The surface this antibody Fv covers on NifZ, a nitrogen fixation protein from Clostridium, is a patch of β-strands and their neighbouring loops, with a mixture of aromatic, aliphatic and polar side chains. All structures and binding effects described here are computed, and none has been measured.

Target sequence: MKFNKNDRVKVIKDITNSYDDVLGETGTIKAISCTDNKNYVYFIDCDNNVGGWSNNQLNIKDGHGISCLEEEIELIK

Starting design: VH: QVQLVQSGAEVKKPGASVKVSCKGSGYISKNSIFHWVRQAPGQRLEWIGEILRQFGFTMYNQKFKGRVTLTVDISASTAYMELSSLRSEDTAVYYCARSILLQHDFDIWGQGTLVTVSS VL: DVVMTQSPLSLPVTPGEPASISCRSSQSLLHENGKNALNWYLQKPGQSPQLLIYGASNRASGVPDRFSGSGSGTDFTLKISRVEAEDVGVYYCMQTRHRPWTFGQGTKVEIK

Co-folded model of the target and the binder:
């Protein structure tokens, strides 16, 4: 697991075609999932509305949520 | 073998609400997304929205936002769609379908639930 | 919303002969990663839809090799090389490039 909750990240690849035009978007990791094969998926509250997920309980603003693989993001400090 | 089994047909009056269930039998990954799709008579299939099983993250077709609520009972692997303020044009077969997170192919569909809205 | 247009809407076929269904989108479905966000489904009489093709050209598990998908951008085709009686039903294309996901009108394939 390369990243932790509250890490600031930037989207550097769009492998899965899950969201419109997310390359270069920055945001904060709010949740992490592990698949059955121990691959990590990171749920990110983007700084901008990207037409993504909403979740008030995890402080993901309406339309700001995306999910990324480890290789799709990099840490920003 | 994973299957999606939906609740039975409903008859409702205009202005009421309906809640349709969709239970996964067999193993349902925590990264499963439940989608809801409807087909009214003579109309196209219409995507209503989606909900991620693990965290309950939702997205809605804007056409239905404000009238539809998607929920999930994680322990029961059961998704729910509630549609409020029903009108006669909401008469349709309502399907649930599953995709895996980050994938968009609906690889498993429920059998459909007929909702009839009549005065 | 991306508008999906199928043709023909009705396709009577003779068993053993080929069939072809067209699907056009109002916007490109080609992603920067080189993949086309287009799925095909079959709804047999009295049944729910079932996935046939994903990513424009990939057969879903258990789908016979007589089904093939092709196309890119805005123009897509589903082909059945030799139609069988169990292939009757309504075929739908669906785009997954831009939410909300949208479907074509459907193409009813029936034995003549």
């Amino acid at each position: 697991m390369k990243f932790n909750k509250n890490d600031r990240v930037k989207v550097i690849k769009d492998i899965t075609n899950s969201y419109d035009d997310v390359l270069g978007e920055t945001g904060t990791i709010k949740a992490i999932s592990c698949t059955d094969n121990k691959n990590y998926v990171y749920f990110i509250d983007c700084d901008n509305n990207v037409g993504g997920w909403s979740n008030n309980q995890l402080n993901i603003k309406d339309g700001h949520g995306i999910s990324c693989l480890e290789e799709e993001i990099e840490l920003i400090k | 073998q994973v299957q999606l089994v939906q609740s039975g047909a409903e008859v409702k009056k205009p202005g009421a609400s309906v809640k349709v269930s969709c239970k996964g039998s067999g193993y349902i990954s925590k990264n499963s997304i439940f989608h809801w799709v409807r087909q009214a008579p003579g109309q196209r299939l219409e995507w209503i929205g989606e909900i991620l099983r693990q965290f309950g993250f939702t997205m809605y077709n804007q056409k239905f936002k404000g009238r539809v609520t998607l929920t999930v009972d994680i322990s029961a692997s059961t998704a729910y769609m509630e549609l409020s303020s029903l009108r006669s044009e909401d008469t349709a077969v309502y399907y649930c379908a599953r995709s895996i997170l980050l994938q968009h192919d609906f690889d498993i569909w429920g059998q459909g639930t007929l909702v009839t809205v009549s005065s | 919303d991306v508008v999906m247009t199928q043709s023909p809407l009705s396709l009577p076929v003779t068993p053993g002969e080929p069939a072809s269904i067209s699907c056009r989108s109002s916007q490109s479905l080609l992603h920067e990663n080189g993949k086309n966000a287009l799925n095909w489904y079959l709804q047999k009489p009295g049944q729910s839809p079932q996935l046939l093709i994903y990513g424009a050209s990939n057969r879903a598990s258990g789908v016979p090799d007589r089904f093939s998908g092709s196309g890119s951008g805005t123009d897509f085709t589903l082909k059945i090389s030799r139609v069988e009686a169990e292939d009757v039903g309504v075929y739908y294309c669906m785009q997954t490039r831009h939410r909300p996901w949208t479907f074509g009108q459907g193409t009813k394939v029936e034995i003549k």

Numbering is sequential along each chain. Binder residues are marked VH or VL, and all others belong to the target. Each step mutates the running best, initially the starting design, and is compared with it.

## Step 1

What is the expected affinity change for VH p.Ile33Pro?

A decrease is expected. VH Ile33, in CDR-H1, rests against target Trp53. Proline makes no lasting contact, and VH Leu101 also loses touch with Phe43. The small, rigid ring probably covers this aromatic surface less well.

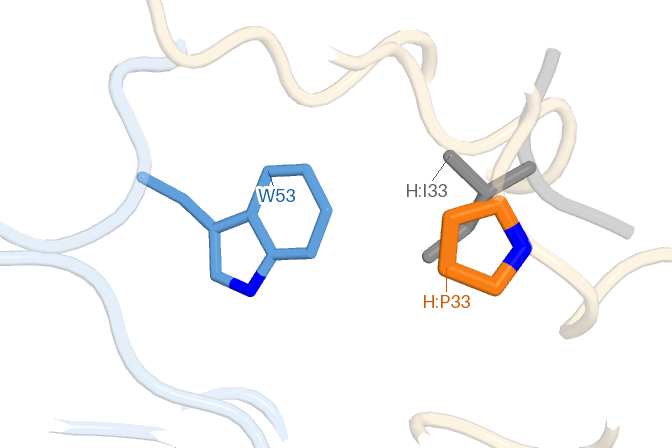
VH p.Ile33Pro beside target Trp53, with the old side chain gray, the new one orange and the target blue. Only one of the repeated predictions is pictured each time, with dashes for its possible hydrogen bonds; the description keeps to bonds found in a majority of the models.

## Step 2

Should a variant combining VH p.Phe57Tyr, VH p.Leu102Phe and VL p.His98Asn be prioritized?

No, predicted binding falls. Both new VH rings keep the partners of the residues they replace. In CDR-L3, VL His98 lies against Asp20 and hydrogen-bonds to it, whereas asparagine only grazes it. That loss may contribute, but this step cannot separate the three effects.

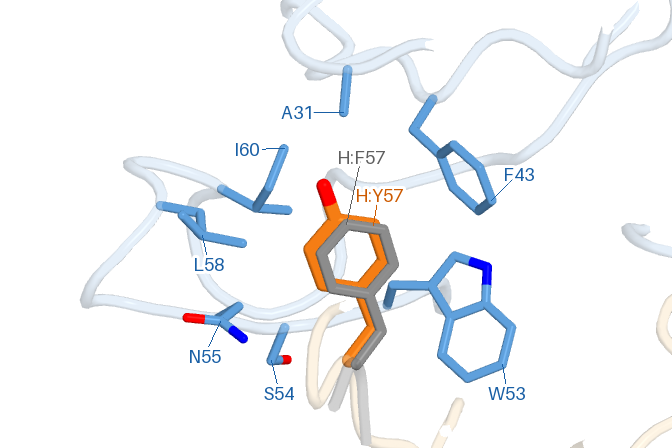
VH p.Phe57Tyr with target Phe43, Trp53, Asn55, Leu58 and Ile60.

## Step 3

What is the binding consequence of VH p.Leu52Asp?

Predicted binding is enhanced, and this variant becomes the running best. The CDR-H2 leucine touches Phe43 and Trp53, while aspartate keeps only Trp53. Nearby, VH Gln54 settles against Ser33, VH Phe55 reaches Ile32, and VH Asn31 trades its Ser33 hydrogen bond for contact with Thr35. A charge is an unlikely partner for aromatic rings, so the benefit may come from these adjustments.

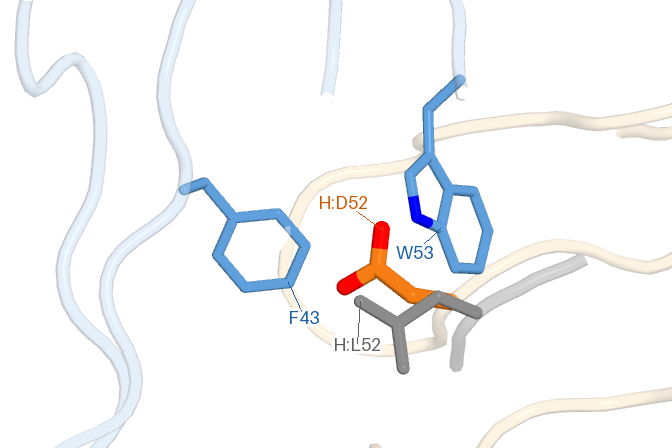
VH p.Leu52Asp with target Phe43 and Trp53.

## Step 4

How is affinity expected to change with VH p.Phe55Leu, VH p.Gly56Ser and VL p.His31Tyr?

A large decrease is predicted. VH Phe55 spreads over the strand residues Ala31, Ile32, Ser33 and Phe43; leucine retains only Phe43 and the backbone hydrogen bond to Asn55. VH position 56 makes little contact either way. In CDR-L1, tyrosine lies against Thr16 and Asn17 but lacks histidine's hydrogen bonds to Asp14 and Asn17. Either set of losses could matter.

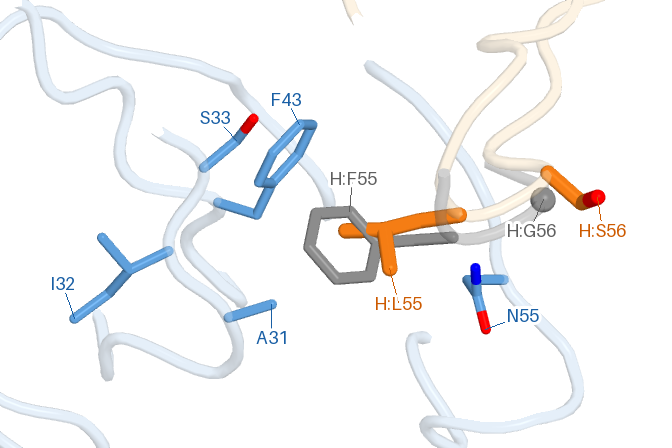
VH p.Phe55Leu and p.Gly56Ser with target Ala31, Ile32, Ser33, Phe43 and Asn55.

## Step 5

Is the combination of VH p.Asp52Met, p.Phe55Pro and p.Thr58Ser one to prioritize?

No, computed binding falls steeply. In the running best, these CDR-H2 residues respectively touch Trp53, cover the strands and hydrogen-bond to Ser54. The variant cannot be placed reliably on the target, so its contacts are unknown. Proline might distort the loop, but no single mutation can be blamed.

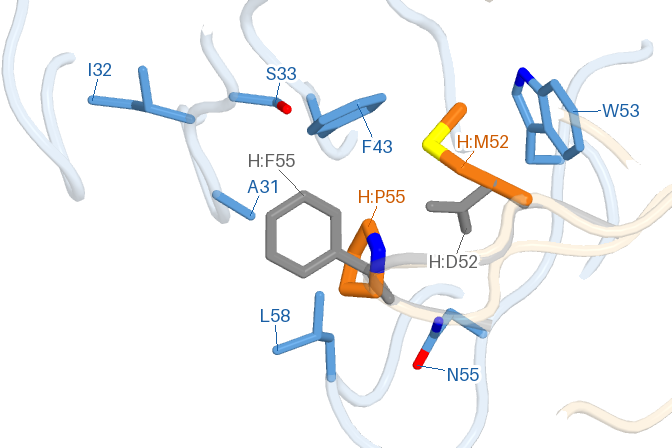
VH p.Phe55Pro and p.Asp52Met with target residues including Ala31, Phe43, Trp53 and Asn55.

## Step 6

What does VH p.Lys30His do to binding?

It enhances modelled binding and is carried forward alongside VH Asp52. At this CDR-H1 position, lysine and histidine both hydrogen-bond to the Cys34 backbone and lean on Thr35, so the contacts do not explain the gain.

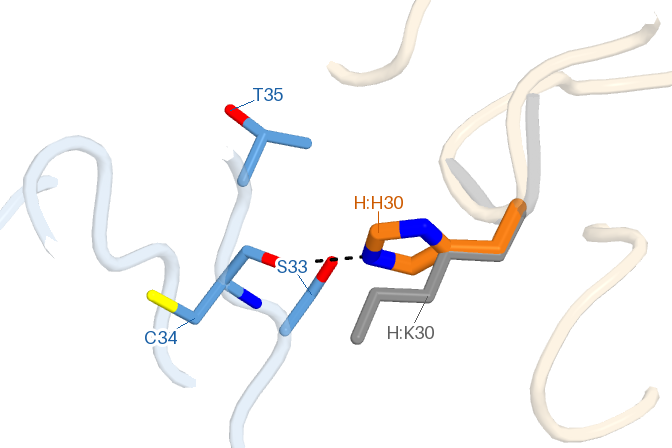
VH p.Lys30His with target Ser33, Cys34 and Thr35.

## Step 7

What affinity change is expected from VH p.Leu101Trp?

A decrease is predicted. VH Leu101, in CDR-H3, sits on the hydrophobic pair Val41 and Phe43. Tryptophan keeps both and reaches Ser33, but VH His30 and VH Asn31 lose Thr35, and VH Phe55 loses Ile32. The bulky indole may unsettle the neighbouring loops.

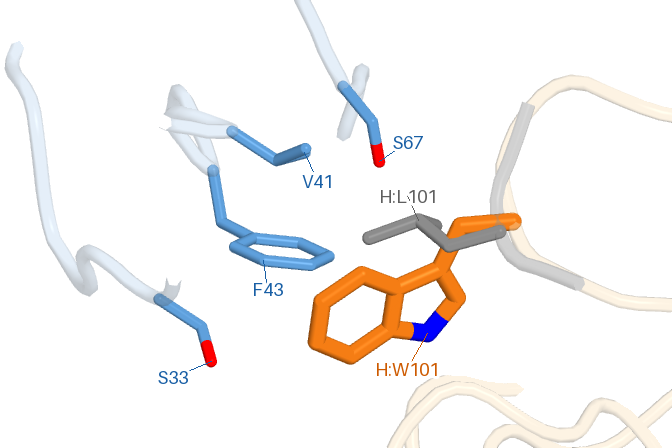
VH p.Leu101Trp with target Ser33, Val41, Phe43 and Ser67.

## Step 8

Should VH p.Ile33His take priority when choosing binders to make?

No, predicted binding drops sharply. Histidine touches Trp53 as isoleucine does and adds a hydrogen bond to it. However, the binder shifts, losing the CDR-H1 contacts with Thr35 and the backbone bond between VH Thr58 and target Ser54. Together with the proline result, this suggests that isoleucine's shape helps seat the binder.

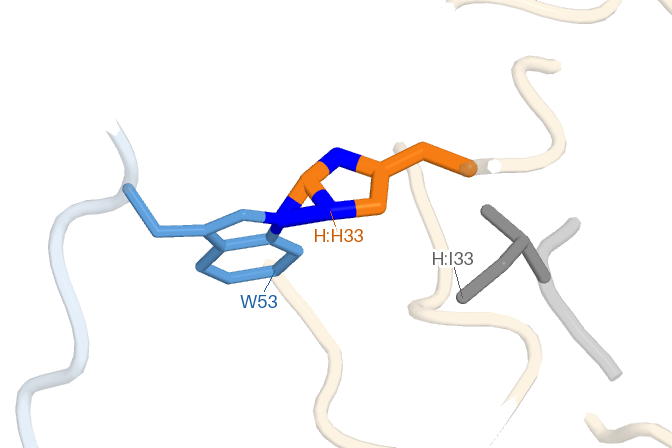
VH p.Ile33His with target Trp53.

## Step 9

What is the binding consequence of VL p.Thr96Gln?

Predicted binding is essentially unaltered, and the running best stands. Neither residue at this CDR-L3 position engages the target consistently, which probably explains the indifference.

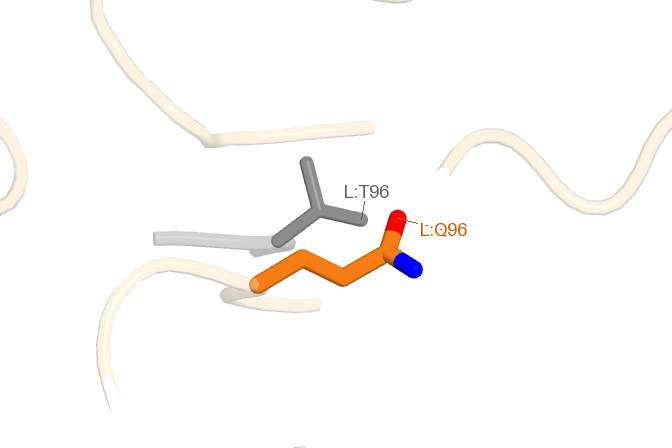
VL p.Thr96Gln, with no target residue near enough to be drawn.

## Step 10

What is the expected affinity change for VH p.Phe57Leu?

A decrease is expected. VH Phe57, in CDR-H2, nestles among Phe43, Trp53, Asn55, Leu58 and Ile60. Leucine falls short of Ile60 and probably fills this largely hydrophobic site less completely. VH Phe55 also exchanges Ser33 for Leu58, and VH Thr58 loses a hydrogen bond to Ser54.

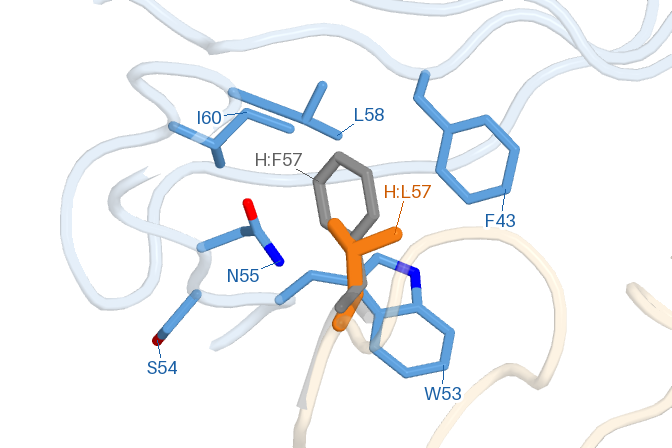
VH p.Phe57Leu with target Phe43, Trp53, Asn55, Leu58 and Ile60.

## Step 11

Should a variant with VH p.Asp52Leu, VH p.Gln54Glu and VL p.Ala37Tyr be prioritized?

Yes, predicted binding rises, and all three mutations enter the running best. VH Leu52 regains Phe43, while VH Glu54 preserves glutamine's hydrogen bond to Ser33. In CDR-L1, VL Tyr37 reaches Asn17, where alanine has no stable contact. Hydrogen bonds also form from VH His30 to Ser33 and from VH His104 to the Thr16 and Asn17 backbone, although a few other contacts lapse. The credit belongs to the set, especially since leucine ranks below aspartate in step 3.

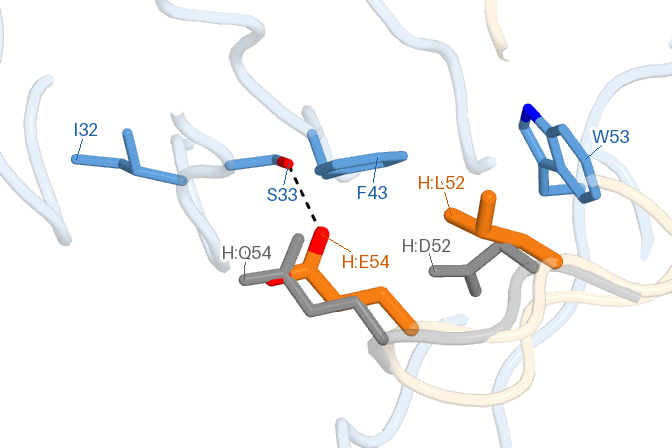
VH p.Asp52Leu and p.Gln54Glu with target Ile32, Ser33, Phe43 and Trp53.

## Step 12

How does VH p.His104Ser affect binding?

Computed binding is about the same, and histidine stays. The short serine gives up this CDR-H3 position's hydrogen bonds to the Thr16 and Asn17 backbone. Elsewhere, VH Leu101 gains contact with Trp53, and VH Glu50 switches from resting on that ring to hydrogen-bonding with it.

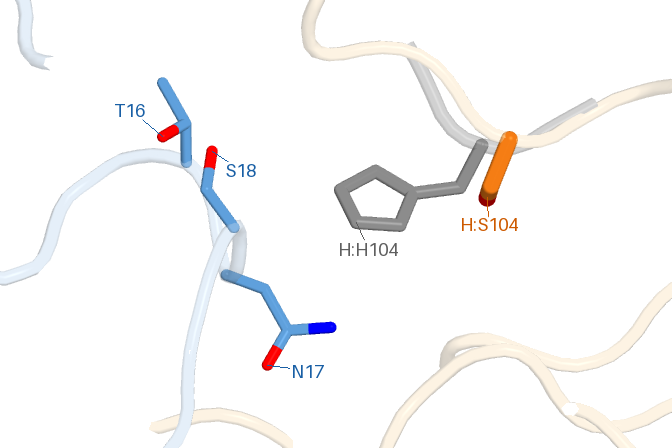
VH p.His104Ser with target Thr16, Asn17 and Ser18.

## Step 13

How is affinity expected to change with VH p.His104Leu?

No change to speak of is predicted, so the running best stands. Leucine loses the same backbone bonds as serine, with no gain elsewhere. Those bonds apparently add little, perhaps because water can satisfy the target loop equally well.

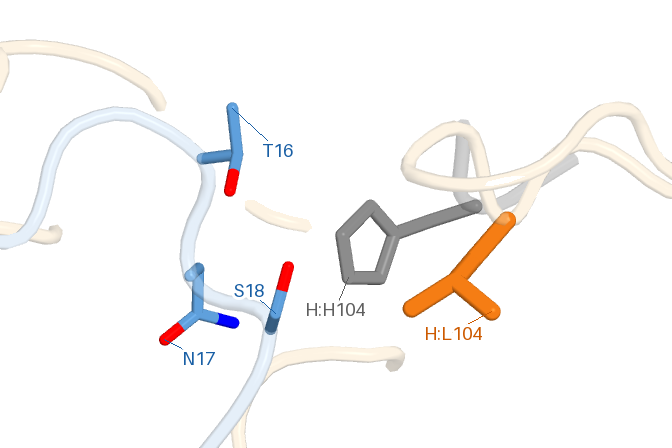
VH p.His104Leu with target Thr16, Asn17 and Ser18.

## Step 14

Does the combination of VH p.Phe57Ile, VH p.His104Arg and VL p.Glu32Asn deserve priority?

No, modelled binding is far weaker. VH Ile57 misses Leu58 and Ile60, while Trp53 loses its packing against VH Ile33, VH Glu50 and VH Leu52. VH Arg104 keeps a bond to the Asn17 backbone, and VL position 32 has no persistent contact before or after. Disrupted hydrophobic packing is a plausible cause, though no mutation is isolated.

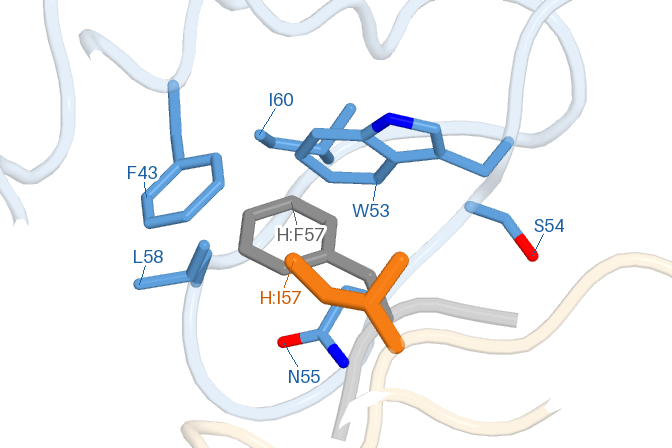
VH p.Phe57Ile with target Phe43, Trp53, Asn55, Leu58 and Ile60.

## Step 15

What is the binding consequence of VH p.Phe57Tyr alone?

Predicted binding is reduced, so phenylalanine stays. Tyrosine touches the same residues, including Leu58 and Ile60, and the contacts leave the decline unexplained. Its hydroxyl may be costly to accommodate in such nonpolar surroundings.

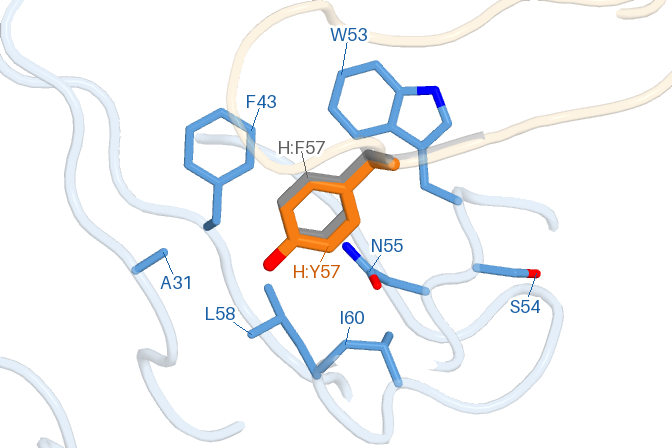
VH p.Phe57Tyr with target Phe43, Trp53, Asn55, Leu58 and Ile60.

## The design and its interface

The overall best is the variant from step 11. It has a confidently modelled interface and ranks far above the start in predicted binding. Its net mutations are VH p.Lys30His, VH p.Gln54Glu and VL p.Ala37Tyr.

Final design: VH: QVQLVQSGAEVKKPGASVKVSCKGSGYISHNSIFHWVRQAPGQRLEWIGEILREFGFTMYNQKFKGRVTLTVDISASTAYMELSSLRSEDTAVYYCARSILLQHDFDIWGQGTLVTVSS VL: DVVMTQSPLSLPVTPGEPASISCRSSQSLLHENGKNYLNWYLQKPGQSPQLLIYGASNRASGVPDRFSGSGSGTDFTLKISRVEAEDVGVYYCMQTRHRPWTFGQGTKVEIK

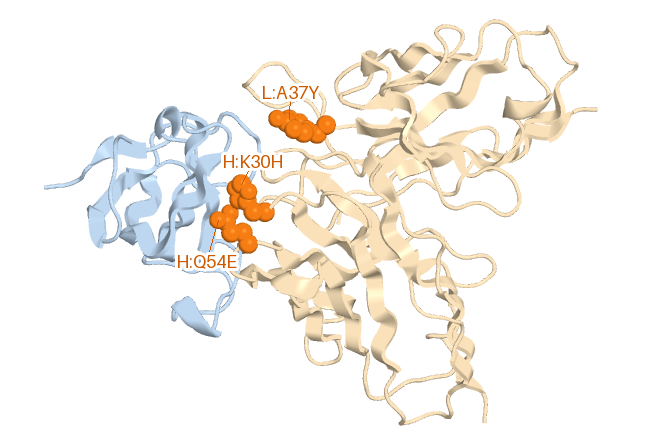
The whole final complex, with the target pale blue, the binder pale orange and side chains that differ from the start as orange spheres.

The predictions favor well-fitted hydrophobic side chains around target Phe43 and Trp53: isoleucine at VH 33, phenylalanine at VH 57 and leucine at VH 101. Phenylalanine at VH 55 also appears useful, though the evidence comes from combined mutations. VH 52 can hold aspartate or leucine.

Around this core, the favored design places VH His30 and VH Glu54 where they hydrogen-bond to the Ser33 strand. Along the loop from Asp14 to Asp20, it uses packing from VL Tyr37, hydrogen bonds from VL His31 and VL His98, and a salt bridge from VL Arg97. Of these, only VH His30 is tested alone. VH 104 and VL 96 tolerate the single substitutions tried.

The predictions argue against proline or histidine at VH 33, tryptophan at VH 101, and a smaller or hydroxyl-bearing side chain at VH 57. They favor preserving the fit of the hydrophobic core over adding a contact that disturbs its neighbours.